# An antibody Fv against a Lactobacillus HTH crp-type domain-containing protein

Target: MISKIVTSIPVTYDTFHKPGLNMIQCLILQLINTYDDGIGTEVSNKVIANFFSISTRTVSRSISKLEKLKYISTIYDRNKAIRIIHVLEEE

Starting Fv: VH: EVKLDETGGGLVQPGRPMKLSCVASGFTFRKLNMNWVRQSPEKGLEWVAQIKNKANNYETYYSDSVKGRFTISRDDSKSSVYLQMNNLRVEDMGIYYCTGDGQFADYWGQGTSVTVSS VL: DVVMTQTPLSLPVSLGDQASISCRSSQSLLGSDGTTYLRWYLQKPGQSPKVLIYKASNRASGVPDRFSGSGSGTDFTLKISRVEAEDLGVYFCSQSFGLPLTFGGGTKLEIK

Folding the sequences together gives this model.
């Protein structure tokens, strides 16, 4: 049964062959893809860090790289004081 | 602006096939996971099938009541999702809605009616 | 499967009354990402369901502020502060926490 308690992520050859990304960045993008059903995800850096057993600093730098390279966009919802991450469509 | 338009419903005899189509406009269809949901007086709203977007490998999922008989598919170049229904039963009768999770809420079409009668 | 239990089945009101509808899920709807995957819909006669509330408490675009959603975990409430004639119809809750997606049985809001 598929649910929003995410304990695994699907991976394929394409998952790891994203121009400009290293392995952990590709995996972080894929976890975000698993959460983002089209409405964006509020997933925190701490949740991502815990999933991969890495530091929140590594996650923060990876998010910045993903946004710089246009794999994601982030929106801050000022009314709810939350970050929303949207996966951007590739060509 | 955002629209989902279902077509293909009608009257069909038990055991026969029918194919539903849904065309999306006004948003980025390729990003959405898409569903079919049906409604009948006896069972209310009942989820039928889902197809994931490309990033999630177009994986498909079916309710137990339709597994093996129905096939969901999509064509992102046409912003369309389809439901091939084989071996229809009286219990499959209802209004079929195409739905997708949108950027700010989910989207529902107007529905197409499927009548299964001998 | 997540069972959605909705009460009452019928809710007769006078215009201007407050209305309150309850929805209970058989398990938590809180995802790993901190989102609560609960929606409320209104279906008017002859129409498809229209989303009113998503993420348990967020009003969808164009929904009047007399509609409010609350609750967390497994207990959820939809309130209408002052019922208007356009609010009549059948209200559904639903969960998108997991597949199969499941829906409450509906609450018919009708005039006394």
């Amino acid at each position: 049964m598929i649910s929003k308690i995410v304990t695994s992520i699907p991976v394929t050859y394409d998952t790891f062959h994203k121009p400009g990304l290293n392995m952990i960045q590709c995996l972080i993008l894929q976890l975000i893809n698993t959460y983002d059903d089209g409405i964006g995800t509020e997933v925190s850096n701490k949740v991502i860090a815990n999933f991969f057993s890495i530091s929140t600093r590594t996650v923060s730098r990876s998010i910045s790289k993903l946004e710089k390279l246009k794999y994601i966009s982030t929106i801050y919802d000022r009314n709810k004081a939350i970050r929303i991450i949207h996966v951007l469509e590739e060509e | 602006e955002v629209k989902l338009d279902e077509t293909g419903g009608g009257l069909v005899q038990p055991g026969r096939p029918m194919k539903l189509s849904c065309v999306a406009s006004g948003f980025t269809f390729r990003k959405l996971n898409m569903n079919w949901v049906r409604q009948s007086p006896e069972k209310g709203l009942e989820w039928v099938a889902q197809i994931k977007n490309k990033a999630n490998n177009y994986e498909t999922y079916y309710s137990d009541s339709v597994k093996g008989r129905f096939t969901i598919s999509r064509d992102d170049s046409k912003s369309s999702v389809y439901l091939q229904m084989n071996n229809l039963r009286v219990e499959d009768m209802g209004i079929y809605y195409c739905t997708g999770d949108g950027q700010f809420a989910d989207y529902w079409g107007q529905g197409t009616s499927v009548t299964v009668s001998s | 499967d997540v069972v959605m239990t909705q009460t009452p089945l019928s809710l007769p009101v006078s215009l201007g009354d407050q209305a309150s509808i309850s929805c209970r899920s058989s398990q938590s709807l809180l995802g790993s990402d901190g989102t609560t995957y609960l929606r409320w819909y209104l279906q008017k006669p002859g129409q498809s369901p229209k989303v009113l509330i998503y993420k348990a408490s967020n009003r969808a675009s164009g929904v009047p502020d007399r509609f409010s959603g609350s609750g967390s975990g497994t207990d959820f409430t939809l309130k209408i502060s002052r019922v208007e004639a356009e609010d009549l119809g059948v209200y559904f809750c639903s969960q998108s926490f997991g597949l199969p997606l499941t829906f409450g049985g509906g609450t018919k809001l009708e005039i006394k």

The site centers on two target loops, M1 to I5 and D37 to V43. The light chain reaches the first loop, both chains share the second, and the heavy chain also meets helical Q30 and N33 and the stretch from H86 to E89. Numbering is sequential along each chain, and residues not marked heavy or light belong to the target.

All structures and binding effects here are computed predictions, not measurements. Each mutant is built on the template, the best design so far, and compared with it.

## Contacts along the two target loops

Versus the starting template, the light S32G mutant is predicted to be an equally good binder, and the edit is not kept. In CDR-L1, glycine preserves the backbone pairing with K4 but gives up the serine's hydrogen bonds to the K4 and V6 backbone. New bonds from light D33 to V43 and light K55 to I39 may compensate.

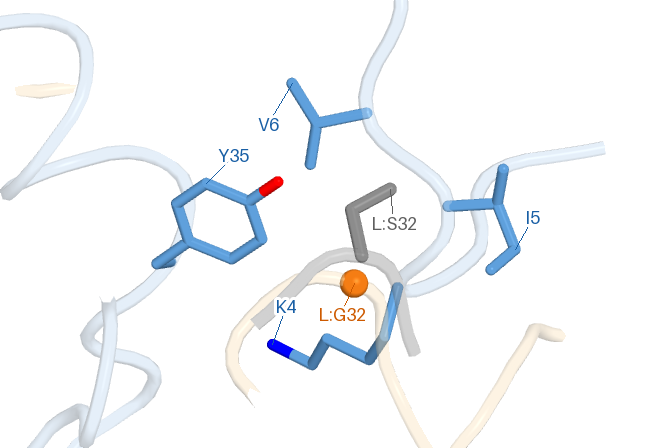
Light S32G near target K4, I5, V6 and Y35, with the old side chain gray, the new one orange and target residues blue. Here and below, any dashes link polar atoms that lie close in one sampled model; the discussion ignores those that don't recur across predictions.

It seems from the model that the heavy N56V/light D33N mutant binds far less strongly than the template. Heavy N56 normally bonds to the N33 backbone, while light D33 lies against Y35 and V43 and bonds to T41. The mutant cannot be placed reliably, and the paired edits leave the cause open.

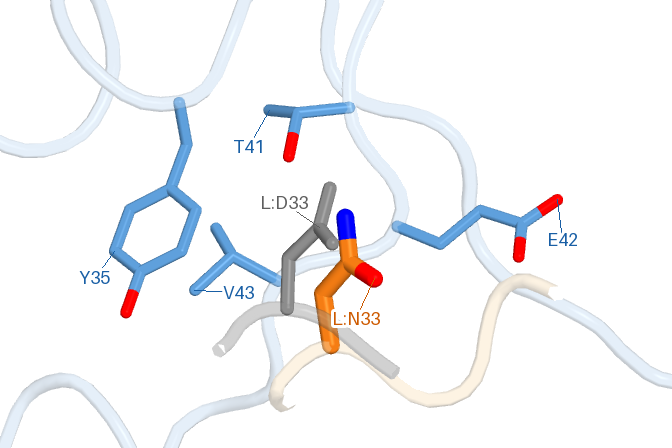
Light D33N beside target Y35, T41, E42 and V43.

With heavy D101N in place, the binder is predicted to underperform the template. This CDR-H3 aspartate sits against D37, so an amide might be expected to relieve repulsion. Yet the mutant's position is uncertain, and the contacts do not explain the loss.

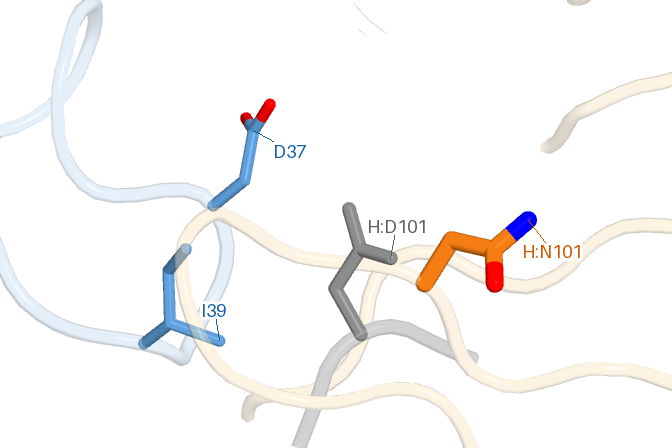
Heavy D101N, overlaid on the template's pose, near target D37 and I39.

Against the template, light L33 in the D33L mutant gives a much weaker predicted binder, with no dependable binding geometry. Leucine could suit Y35 and V43, but its side chain cannot hydrogen-bond to T41, which suggests that nonpolar contact alone is insufficient.

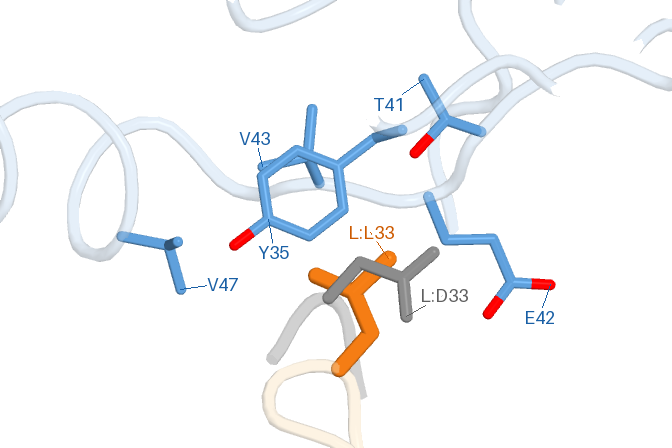
Light D33L among target Y35, T41, E42, V43 and V47.

The light F97Y mutant seems, in the model, to bind far less strongly than the template. In CDR-L3, the phenylalanine covers S3, K4 and I5 and pairs its backbone with K4. The mutant finds no convincing placement, perhaps because the added hydroxyl is crowded or buried without a partner.

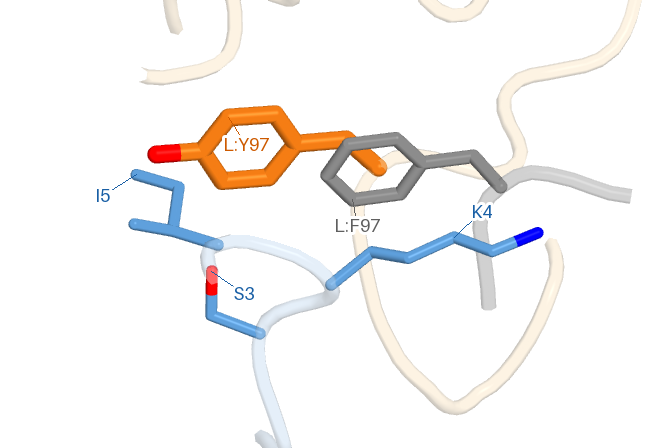
Light F97Y against target S3, K4 and I5.

## The light chain around E42

With light T35G in place, the binder is predicted to outbind the template, and this mutant becomes the new template. Threonine and glycine both only graze E42, but light K55 gains a hydrogen bond to the G40 backbone. Removing a branched side chain may let the neighboring loops settle against the target.

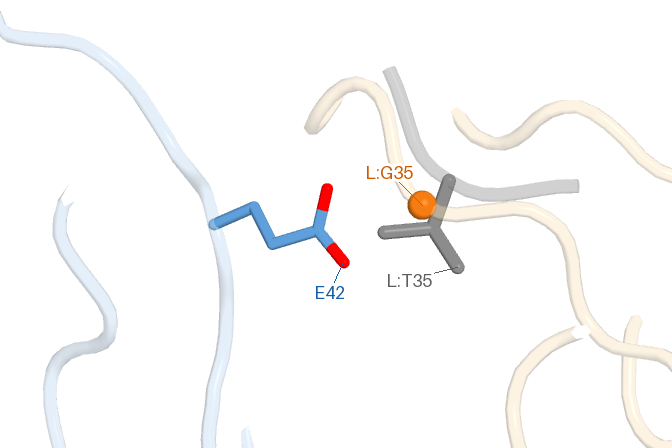
Light T35G next to target E42.

Versus the template, the light N58Y mutant is probably an equal binder by prediction, and it is set aside. In CDR-L2, a hydrogen bond to K80 gives way to one with E42, the ring rests on K80 and I84, and heavy F27 reaches E89. The extra contacts bring no evident net gain.

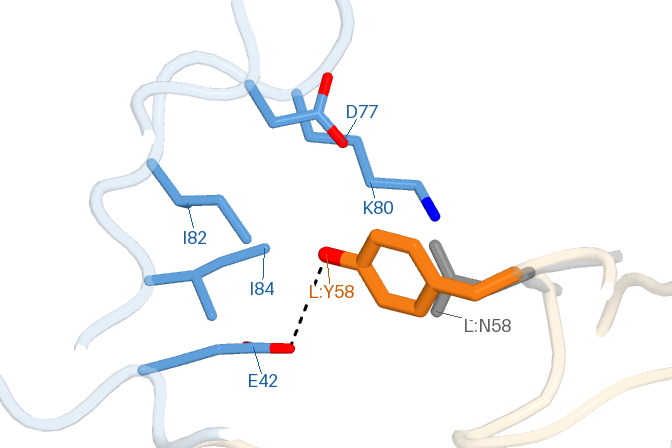
Light N58Y among target E42, D77, K80, I82 and I84.

## CDR-L1 and CDR-L3

It seems that the light D33Q/F97T mutant has far lower predicted affinity than the template. A longer, neutral side chain replaces the partner of T41, and a small polar one replaces the ring over S3 to I5. No trustworthy complex emerges, and either edit could be responsible.

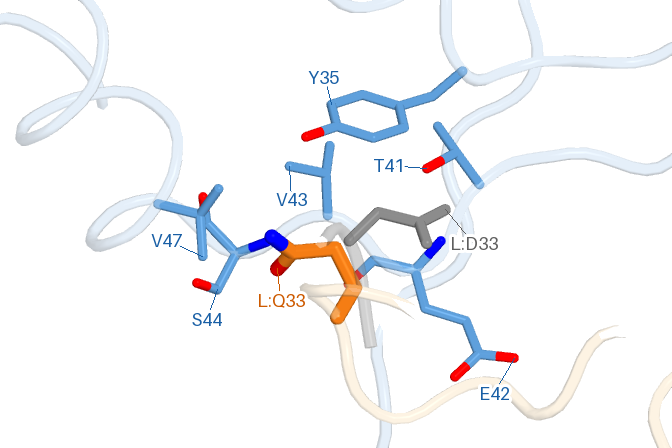
Light D33Q, overlaid on the template's pose, with target Y35, T41, E42, V43, S44 and V47.

With light D33N alone, the binder is expected to fall far short of the template, and its placement is unresolved. Asparagine keeps aspartate's size but loses the charge and swaps an acceptor oxygen for a donor group. Together with the leucine result, this suggests that the carboxylate itself matters near T41.

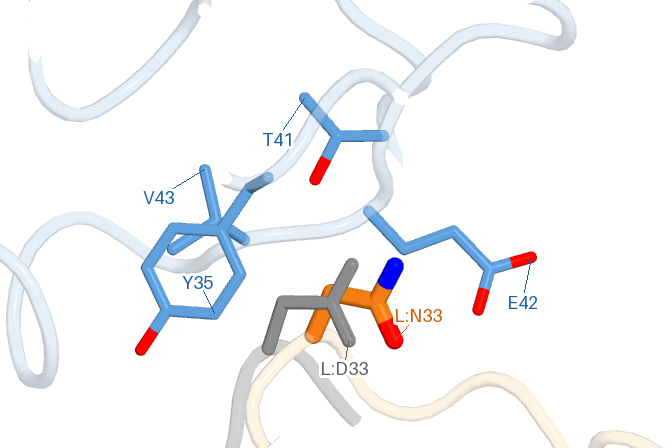
Light D33N near target Y35, T41, E42 and V43.

Compared with the template, the light S32M/F97Y mutant is a much weaker predicted binder, without a well-defined orientation. In this template, light S32 also touches I5 and bonds to Y35, and methionine lacks its hydroxyl. Light F97Y was already very costly alone, so the methionine's effect is unknown.

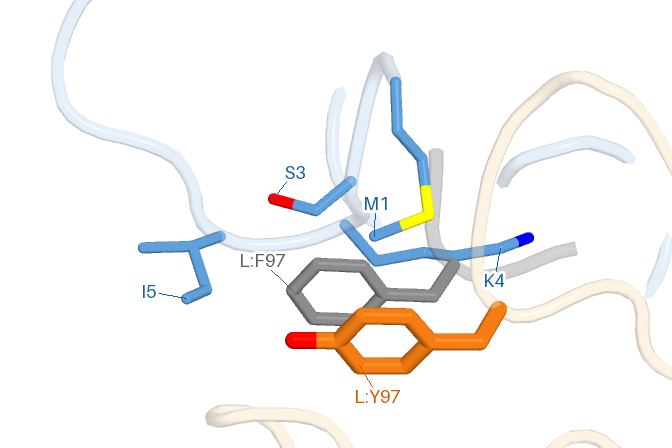
Light F97Y beside target M1, S3, K4 and I5.

The light G34F mutant seems to bind less strongly than the template in the model. Glycine only brushes E42, whereas phenylalanine reaches V47. The new nonpolar contact may not repay the cost of bulk in a loop that needs glycine's flexibility.

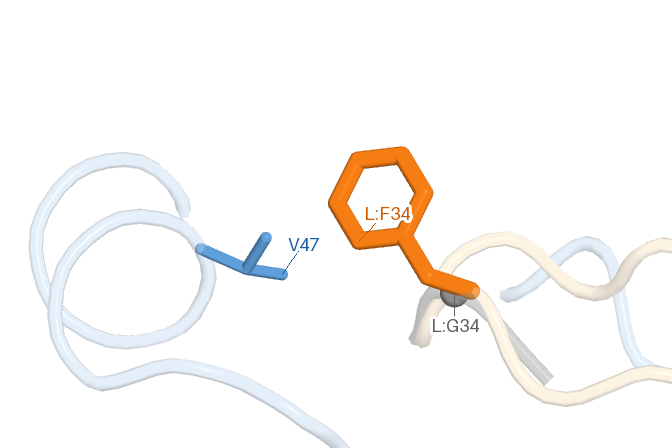
Light G34F facing target V47.

With light F97L in place, the binder is computed to trail the template. Leucine keeps the backbone pairing and the contacts with K4 and I5 but misses S3. Heavy K52 gains contact with I2, while heavy N56 loses its bond to N33 and light S32 leaves I5. The full ring seems to help seat both chains.

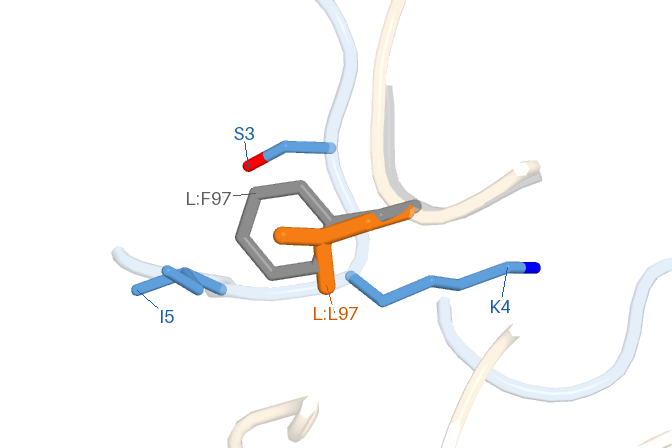
Light F97L against target S3, K4 and I5.

Versus the template, which carries light T35G, the light S32G mutant is predicted to be the stronger binder, and it takes over as template. Only the backbone pairing with K4 survives at this position, so the contacts do not explain the gain. The same edit was neutral earlier, suggesting that the two glycines cooperate in shaping CDR-L1.

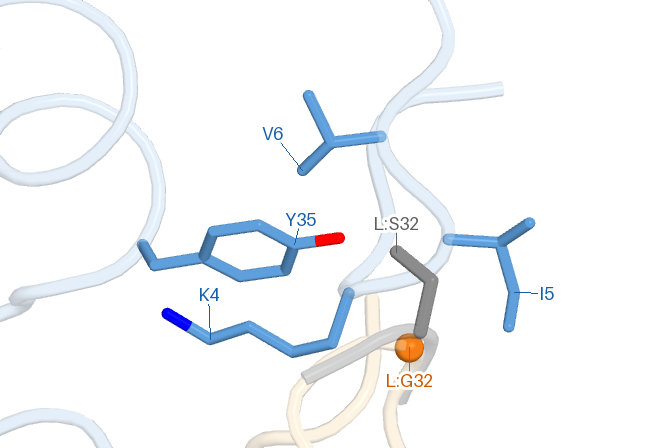
Light S32G near target K4, I5, V6 and Y35.

It seems from the prediction that the light Y37S mutant binds far less strongly than the template. Tyrosine lies against K4, which serine scarcely reaches. An aromatic ring suits lysine's long side chain, and removing it probably leaves a gap.

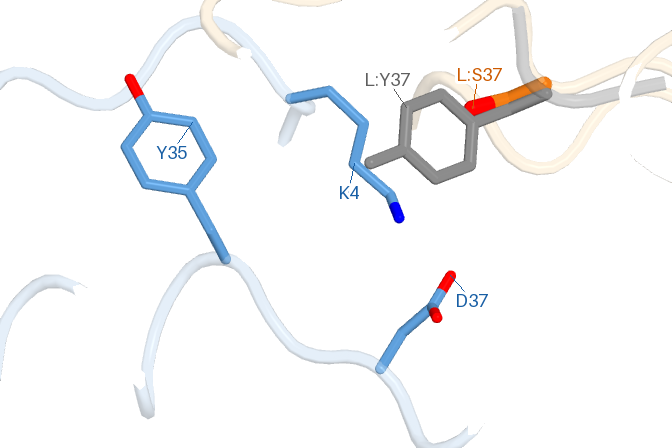
Light Y37S with target K4, Y35 and D37.

## The heavy chain from N33 to E89

With heavy N56Y in place, the binder is predicted to underperform the template by a wide margin. In CDR-H2, tyrosine meets P10 and T34 but forfeits the bond to the N33 backbone, and heavy A55 loses its contact with N33. A new salt bridge from heavy K31 to D36 does not make up for what looks like a poorer fit against the helix.

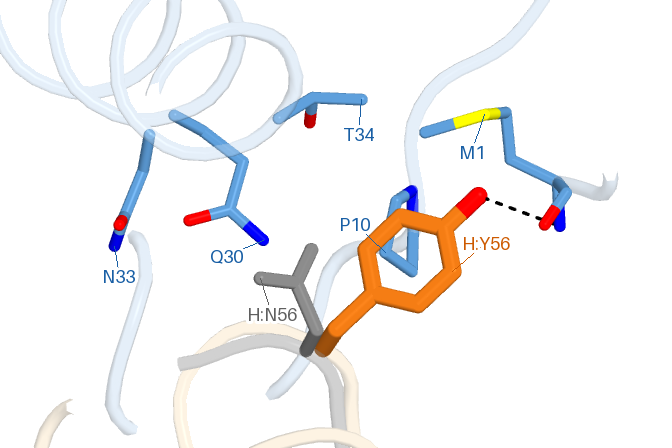
Heavy N56Y among target M1, P10, Q30, N33 and T34.

Against the template, the heavy D101E mutant is expected to be an equally good binder, and it is not retained. The longer side chain still presses on D37 with a like charge, so little changes.

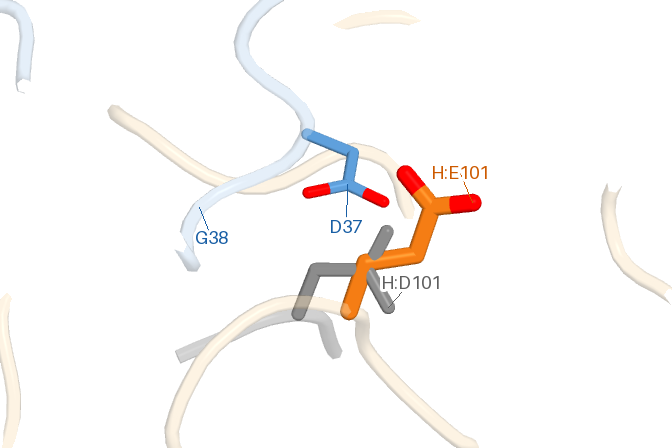
Heavy D101E beside target D37 and G38.

The heavy T28S/D101N mutant seems, as modelled, to bind more strongly than the template, and both edits are kept. In CDR-H1, serine hydrogen-bonds to E89, which threonine only skimmed. Asparagine removes the like-charge pairing and makes only faint contact with D37, G38 and I39. Neither edit can be credited separately, particularly as heavy D101N alone was unfavorable on the starting design.

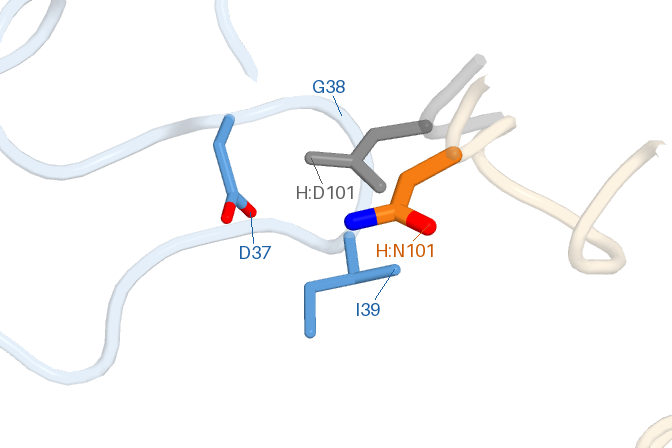
Heavy D101N near target D37, G38 and I39.

## The interface as a whole

The best design carries heavy T28S/D101N and light S32G/T35G. It is predicted to bind far better than the starting Fv, with a confidently modelled interface.

Final Fv: VH: EVKLDETGGGLVQPGRPMKLSCVASGFSFRKLNMNWVRQSPEKGLEWVAQIKNKANNYETYYSDSVKGRFTISRDDSKSSVYLQMNNLRVEDMGIYYCTGNGQFADYWGQGTSVTVSS VL: DVVMTQTPLSLPVSLGDQASISCRSSQSLLGGDGGTYLRWYLQKPGQSPKVLIYKASNRASGVPDRFSGSGSGTDFTLKISRVEAEDLGVYFCSQSFGLPLTFGGGTKLEIK

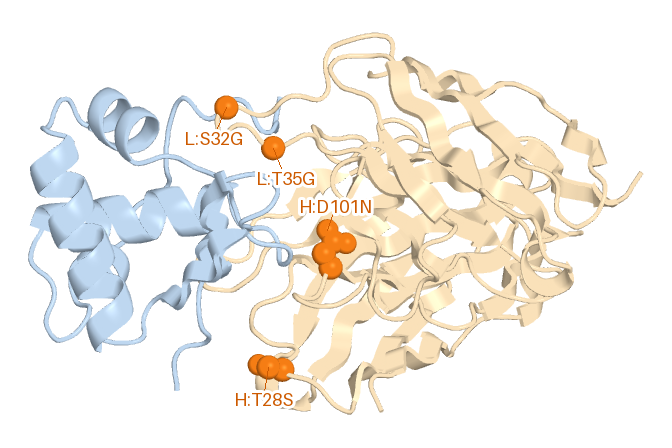
The final complex, with the target pale blue, the binder pale orange and side chains that differ from the start as orange spheres.

The predictions favor phenylalanine at light 97 over S3 to I5, the tyrosine ring at light 37 against K4, and aspartate at light 33 beside T41. They also favor a compact hydrogen-bonding asparagine at heavy 56 for the N33 backbone. Around these anchors, they prefer glycine at light 34 and 35, and at light 32 once light 35 is glycine. Heavy S28 and N101 are supported only as a pair in that background.

Heavy R30 and light K55 form salt bridges with E89 and E42, and light L99 and heavy Y61 cover I2, though none of these was varied. The changes to avoid, by prediction, are neutralizing light D33, hydroxylating or shrinking light F97, truncating light Y37, and placing large rings at light 34 or heavy 56.